# Fitting a minibinder to a Pantoea pirin family protein

The binder covered a surface of strands and loops on a pirin family protein from Pantoea, where aromatic and methionine side chains lay beside charged residues and a glutamine-rich stretch.

Target sequence: MNIVRANPEQLFEYGPFTVRRQRPGEALSPLLSVDLMSLKLDARMPMQQHQDEEVFTYLWRGSMQHQDSNGERTQLSAKRVMVVNAGEGVQYEESVPLFEAELLQAVIRPSQPGGEAMTQVLERDQGIMTNGWTELAGPEASDAPLELRQEAYIYDTLLERNQSLDVPAMPGFVAWLTVLEGIIRVGNQRLGRGDVLTGSGSGVEMTGERDANLVCFLVKPDGPA

Starting binder, 63 residues: MITYEELIKQIKKFIKKAKQPERDKLFFLLFRAERKLATGTGNEKVLKRFVKEFEKIKKEMEK

In silico complex, binder last:
């Protein structure tokens, strides 16, 4: 397991919104990007075409409106998580009309190009699980509520102070665990907002030092051909 | 044809002197271009579309 520290070179400012662009790299392919985004009130990302990508959108603060080209509107929040399987193509826009938003948006390469576009929303009446992982998304054959068209899994948790939890692990999979809020300890190292724990192996224990909102990706690396 | 890197450089140059609403349009175009570069998902068709949008915004900045 390695630590990737948040640093100023990851920060991009785009007027009404800012992005911490994590770059998982070849070791985490097909996980192409992980963006931590802060959107001011009235921020808008206008209608745009998406194709041959899996887009995971996860809020831990505020709200964001998603609207597709058919006019269907969906409000995203800490309780409403979205996967877009863009496939052959889909258009949508995203906006912040109500509350400033803090969100993670990841792009995953699908196993195969094409396929019918699909937009999936998970609504969690009880919200985020404390001190235990929720499998939010996974391959079609998995029991995850959100489908990914790739050998990839996505988990979240709220790890409370003085509680411990192992990093998710599966044989042949590599983890990309992002701290969205709070502080965790791994061995003698502390990780805070924007820091990443990455690598493979089971039995890697984290301990909460300040209640921490964590998102973890597990991917089977596919490397370049 | 212009590369993504050169397009990004040009967009950043114009942002420095842009007024609203063109300034926000340039920021969003910059965001999309930089994400395409970072994910390796940009192709020639997408780049041509971004260049066309950039030229339109530049025309809107002229008075």
């Amino acid at each position: 397991m390695n630590i990737v520290r948040a640093n100023p070179e990851q920060l991009f400012e785009y007027g009404p919104f800012t992005v911490r662009r994590q770059r998982p790299g070849e070791a985490l392919s097909p996980l192409l990007s992980v963006d931590l985004m802060s959107l001011k009130l009235d921020a808008r990302m206008p209608m745009q075409q998406h194709q041959d990508e899996e887009v995971f959108t996860y809020l831990w603060r505020g709200s964001m409106q998603h609207q597709d080209s058919n006019g269907e509107r969906t409000q995203l929040s800490a309780k409403r998580v979205m996967v877009v399987n863009a496939g052959e193509g889909v258009q949508y826009e995203e906006s912040v009309p109500l509350f400033e938003a803090e969100l993670l948006q990841a792009v995953i390469r699908p196993s195969q190009p094409g396929g019918e576009a699909m937009t999936q929303v998970l609504e969690r009446d009880q919200g985020i699980m404390t001190n235990g992982w929720t499998e939010l998304a996974g391959p079609e054959a998995s029991d995850a509520p959100l489908e990914l068209r790739q050998e990839a899994y996505i988990y979240d948790t709220l790890l409370e102070r003085n509680q411990s939890l192992d990093v998710p692990a599966m044989p042949g999979f590599v983890a990309w665990l992002t701290v969205l809020e709070g502080i965790i300890r791994v061995g003698n190292q502390r990780l805070g907002r924007g820091d990443v724990l990455t690598g493979s192996g089971s039995g890697v224990e984290m301990t909460g030092e300040r209640d921490a909102n964590l998102v973890c990706f597990l991917v089977k690396p596919d490397g370049p051909a | 044809m212009i590369t993504y890197e050169e397009l990004i450089k040009q967009i950043k140059k114009f942002i420095k002197k842009a007024k609203q609403p063109e300034r926000d349009k340039l920021f969003f175009l910059l965001f999309r271009a930089e994400r395409k570069l970072a994910t390796g998902t940009g192709n020639e068709k997408v780049l041509k579309r971004f260049v066309k949008e950039f030229e339109k915004i530049k025309k809107e900045m002229e008075k």

The binder's second helix lay across this surface. Its F27, L30, F31 and E34 gathered around target Y14, its F28 and R32 met target Q48, and its R35 paired with target D35. All structures and outcomes here were computed, reflecting predicted interface quality without support from experiment.

## Round 1: F to L at position 31, E to R at position 34

Predicted affinity was far lower than for the starting design. Binder F31 had nestled among target Y14, F17, V19 and M37, and binder E34 had hydrogen-bonded to target Y14. The variant could not be placed reliably, so its contacts were unknown. Losing the ring, reversing the charge or both may have been responsible.

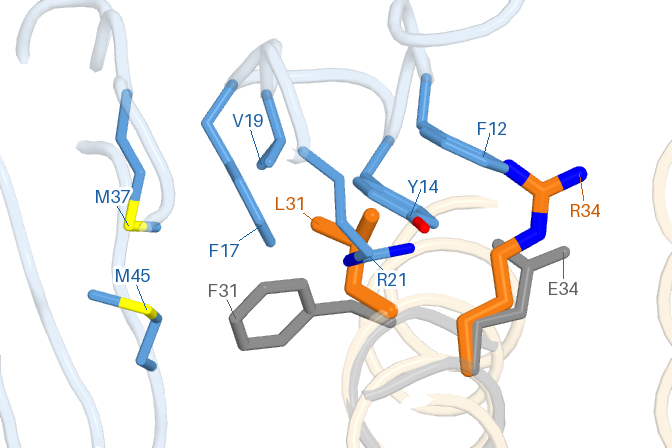
F to L at position 31 and E to R at position 34, overlaid on the earlier pose near target Y14 and F17, with old side chains gray, new ones orange and target residues blue. Each close-up shows one of several predicted models, with close polar atoms joined by dashes; some don't hold up in repeat predictions, and the text doesn't count them.

## Round 2: L to Y at position 30

This replacement sharply lowered predicted affinity. Leucine had rested against target Y14, whereas tyrosine lay against target F12 and hydrogen-bonded to target R21. Binder E34 also left Y14 for target R21 and R23, suggesting that the larger side chain disturbed a favorable arrangement.

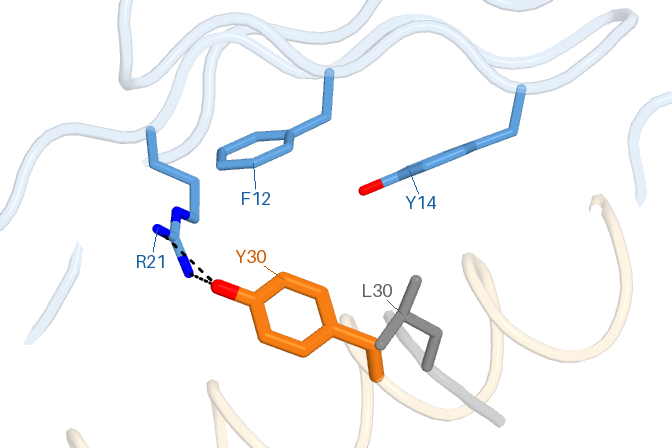
L to Y at position 30, with target F12, Y14 and R21.

## Round 3: R to K at position 32, A to G at position 38

The pair gave lower predicted affinity. Lysine traded arginine's hydrogen bond and packing with target Q48 for a salt bridge to target E94. Glycine lost alanine's faint contact with target R21 and R23 and may have loosened the helix, but the two effects could not be separated.

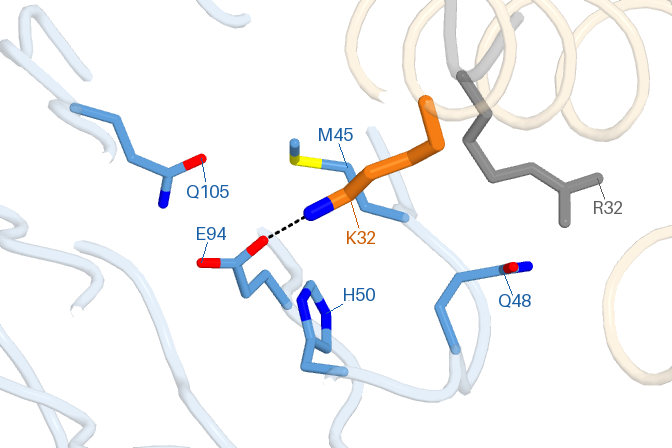
R to K at position 32, with target Q48 and E94.

## Round 4: R to M at position 35

With methionine, predicted affinity was lower. Arginine had formed a salt bridge with target D35 and a hydrogen bond with target Q105, while methionine only grazed target R21, S33 and D35. A nonpolar side chain probably suited this polar patch poorly.

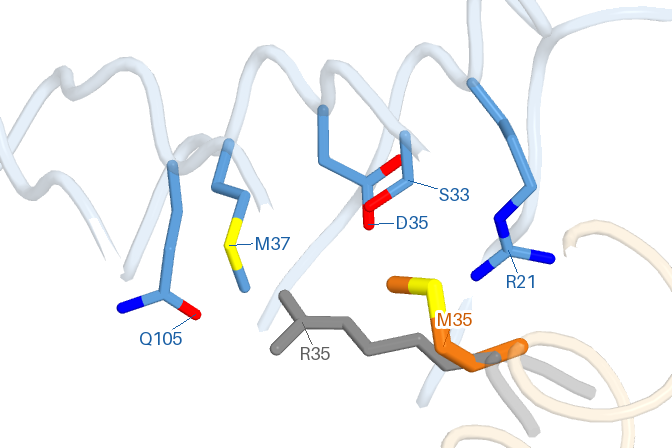
R to M at position 35, with target D35 and Q105.

## Round 5: F to S at position 28, L to F at position 30

Predicted affinity fell steeply. Binder F28 had covered target F17, M45, P46 and Q48, whereas serine hydrogen-bonded to the backbone of target R44. Binder F30 kept leucine's contact with target Y14. Polarity at 28 or bulk at 30 could have been the cost.

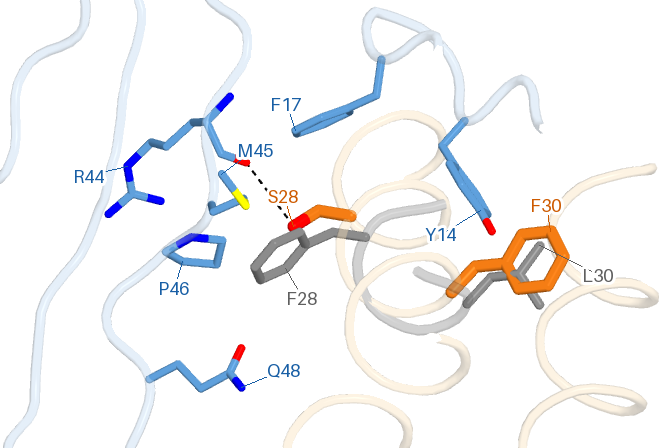
F to S at position 28 and L to F at position 30, with target Y14, R44 and M45.

## Round 6: F to E at position 28, A to W at position 38

This variant had much lower predicted affinity. Of phenylalanine's partners, glutamate kept only target P46, while tryptophan leaned on target R21, which alanine had scarcely reached. A charge beside a largely nonpolar patch may have been unfavorable, as may tryptophan's size.

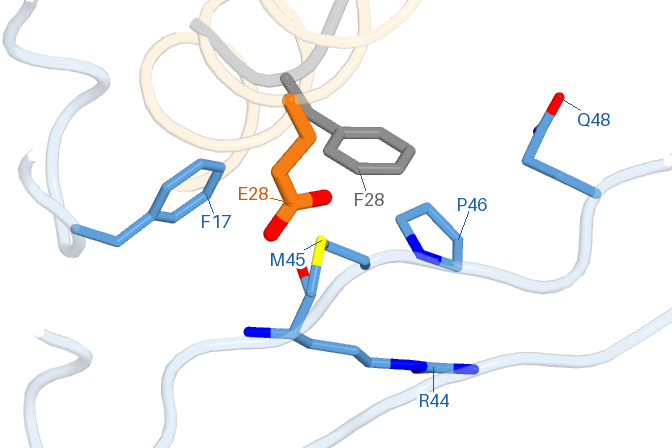
F to E at position 28, with target F17, M45 and P46.

## Round 7: F to A at position 28, A to I at position 38

Predicted affinity was far higher, and both replacements were carried forward in the best design so far. Alanine only brushed phenylalanine's former site, while isoleucine settled against target R21 and R23, whose long side chains offer nonpolar surface. Binder R32 gained packing with target M45 and a salt bridge to target E94, and binder T39 reached target V107. The helix may have seated better, though neither replacement was tested alone.

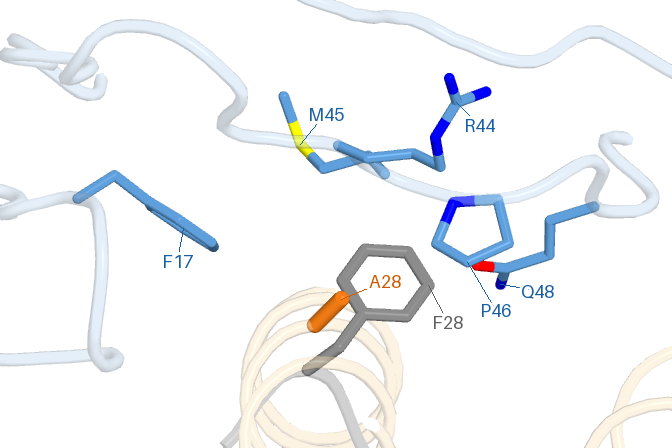
F to A at position 28, with target F17, M45 and P46.

## Round 8: F to L at position 27

Leucine left predicted affinity about level with the best design so far and was not kept. It preserved phenylalanine's contact with target Y14 but lost target G15, suggesting that a ring was dispensable here.

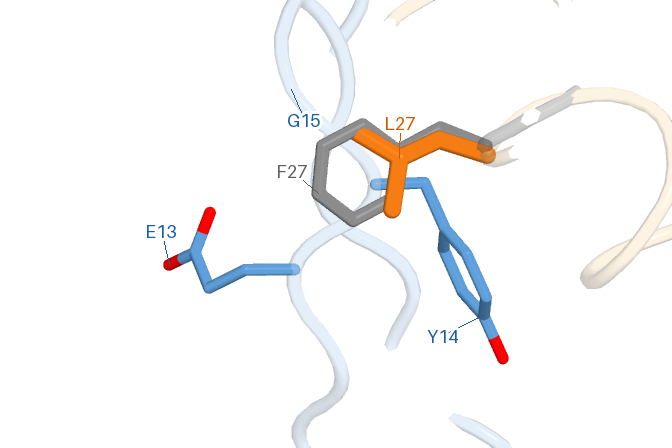
F to L at position 27, with target E13, Y14 and G15.

## Round 9: T to F at position 39, F to L at position 50

A large drop in predicted affinity followed. Binder position 39 kept target V107 but shifted from target L32 to S33, and position 50, on the third helix, lost target Q48. Binder R32 lost its salt bridge, and binder T41 its hydrogen bond to target E53. Either replacement might have unsettled the fit.

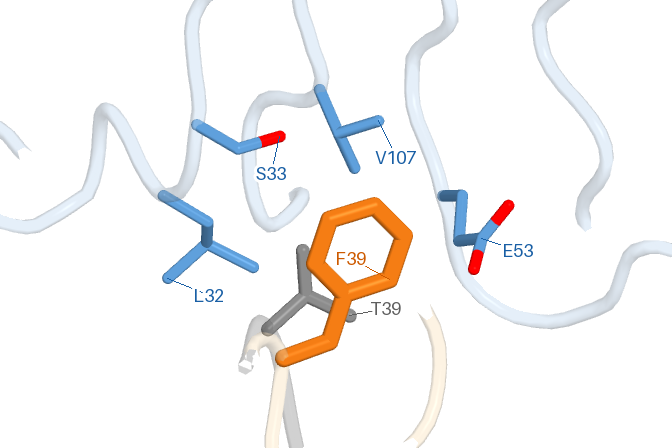
T to F at position 39, with target L32, S33 and V107.

## Round 10: F to H at position 31, V to A at position 46

Together these made predicted affinity far lower. Histidine kept phenylalanine's neighbors and added a hydrogen bond to target R21, while alanine lost valine's marginal contact with target Q49 and Q51. Binder R32 and N43 lost their polar links to target E94 and Q51, respectively. A polar ring may have matched the hydrophobic patch poorly, although alanine could also have contributed.

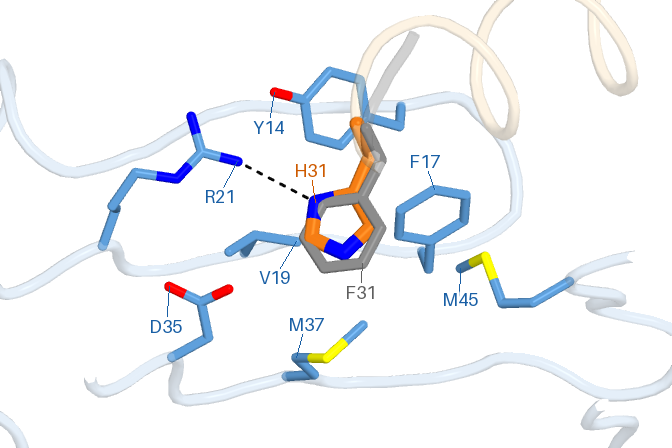
F to H at position 31, with target Y14, F17, V19 and R21.

## Round 11: E to Q at position 53

Predicted affinity rose, and this replacement joined the best design so far. The glutamate, on the binder's third helix, had made no lasting contact. Glutamine hydrogen-bonded to target Q48 and the backbone of target M47, plausibly because an amide can donate hydrogen bonds and a carboxylate cannot. Target Q51 also exchanged its bond with binder N43 for a backbone bond with binder G42.

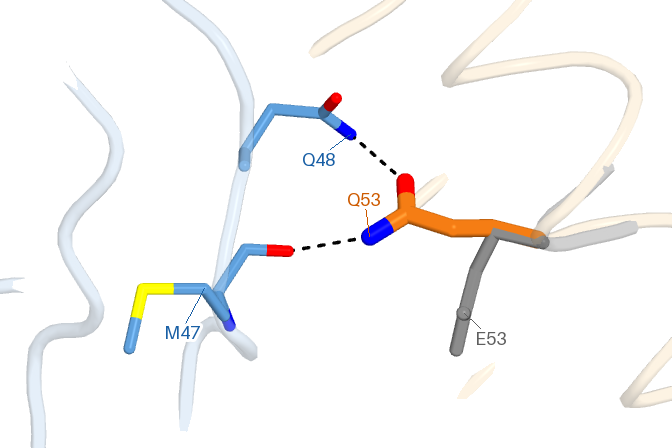
E to Q at position 53, with target M47 and Q48.

## Round 12: F to A at position 14, R to Q at position 49

Predicted affinity hardly moved, and neither replacement was retained. Binder position 14, on the first helix, stayed out of the interface. The new glutamine kept arginine's packing with target Q49 and hydrogen-bonded to that residue's backbone and to target Q48, with no evident benefit.

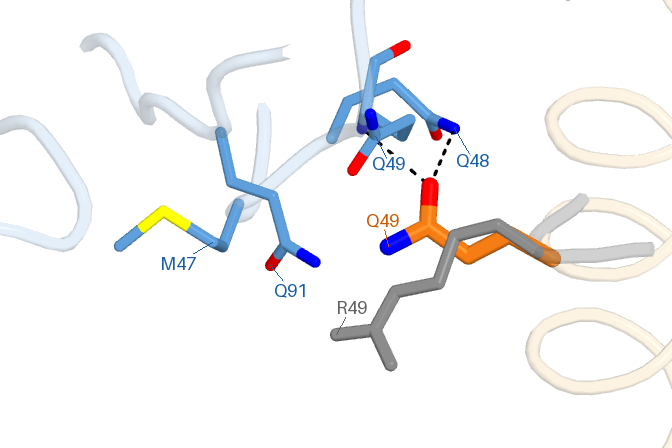
R to Q at position 49, with target Q48 and Q49.

## Round 13: V to I at position 46, K to D at position 56

The variant roughly matched the best design so far in predicted affinity and was set aside. Isoleucine, branched and nonpolar like valine, likewise rested on target Q49. Neither residue at binder position 56 engaged the target steadily.

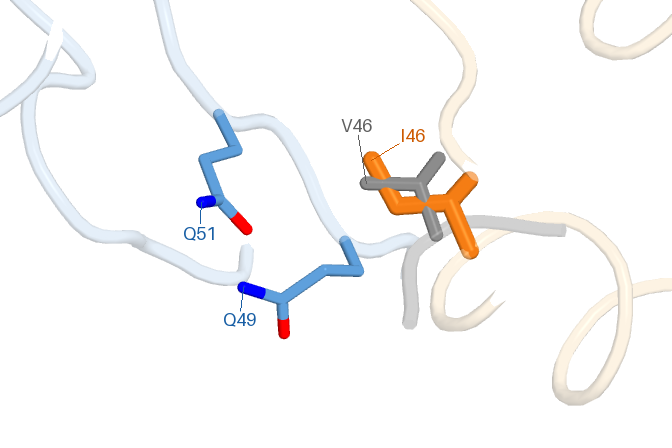
V to I at position 46, with target Q49 and Q51.

## Round 14: K to R at positions 52 and 59

These replacements made no appreciable difference to predicted affinity and were dropped. Both preserved positive charge at third-helix positions that had no persistent target contact before or after.

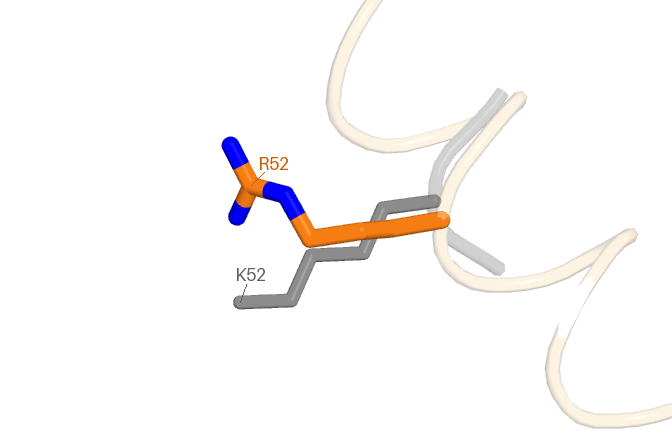
K to R at position 52, with no target residue near enough to draw.

## Round 15: R to Q at position 35, F to I at position 50

Predicted affinity stayed about the same, so the pair was not adopted. Glutamine gave up arginine's salt bridge to target D35 and hydrogen bond to target Q105, and isoleucine only skimmed target Q48, where phenylalanine had packed. The contacts did not explain this tolerance, though glutamine, unlike methionine earlier, kept position 35 polar.

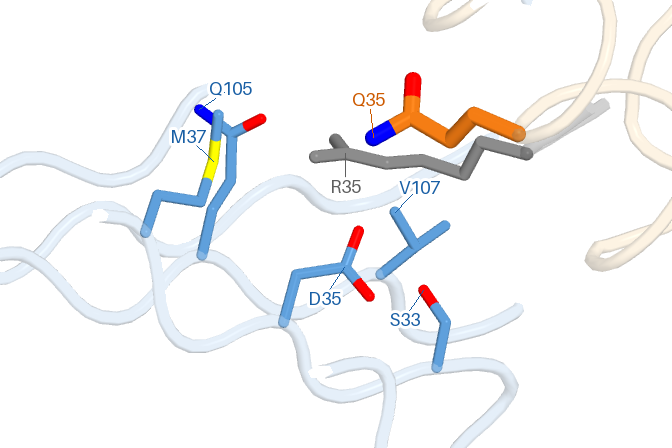
R to Q at position 35, with target D35, Q105 and V107.

## Round 16: R to I at position 32, V to I at position 46

Little changed in predicted affinity, and the best design so far stood. Binder I32 retained target Q48 but lost arginine's contacts with target M45 and E94, while binder I46 met target Q49 as valine had. The salt bridge to E94 therefore appeared dispensable here.

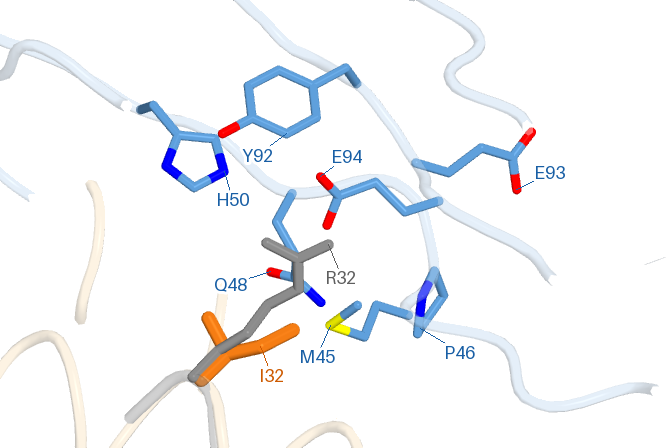
R to I at position 32, with target M45, Q48 and E94.

## The final design and what the target favored

The best design overall combined F to A at position 28, A to I at position 38 and E to Q at position 53. Its interface was modelled with confidence, and its predicted affinity was far higher than at the start.

Final sequence: MITYEELIKQIKKFIKKAKQPERDKLFALLFRAERKLITGTGNEKVLKRFVKQFEKIKKEMEK

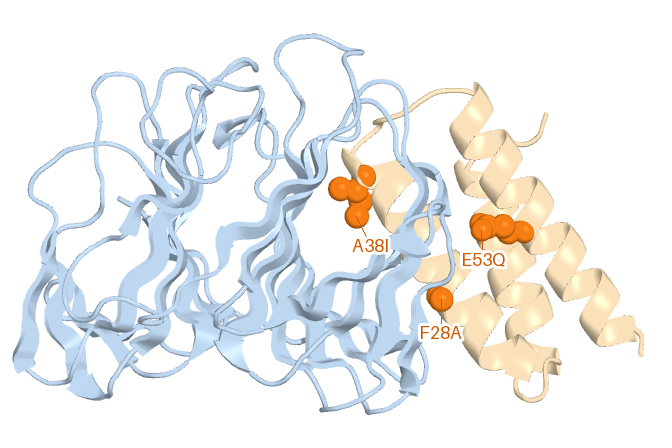
The final complex, with the target pale blue, the binder pale orange and side chains differing from the start as orange spheres.

The predictions favored a second helix carrying hydrophobic F31 and L30 against the patch around target Y14, with binder E34 bonding to target Y14 and R21. They preferred small, nonpolar A28 together with branched I38, and a polar side chain at binder position 35. On the third helix, they favored a neutral amide at 53 facing target M47 and Q48. Binder positions 27, 32, 46, 49 and 50 tolerated some replacements without gain.

The predictions argued most directly against tyrosine at binder position 30 and methionine at 35. Paired replacements also cast doubt on leucine or histidine at 31, charge reversal at 34, polar residues at 28, glycine or tryptophan at 38, and a bulky ring at 39.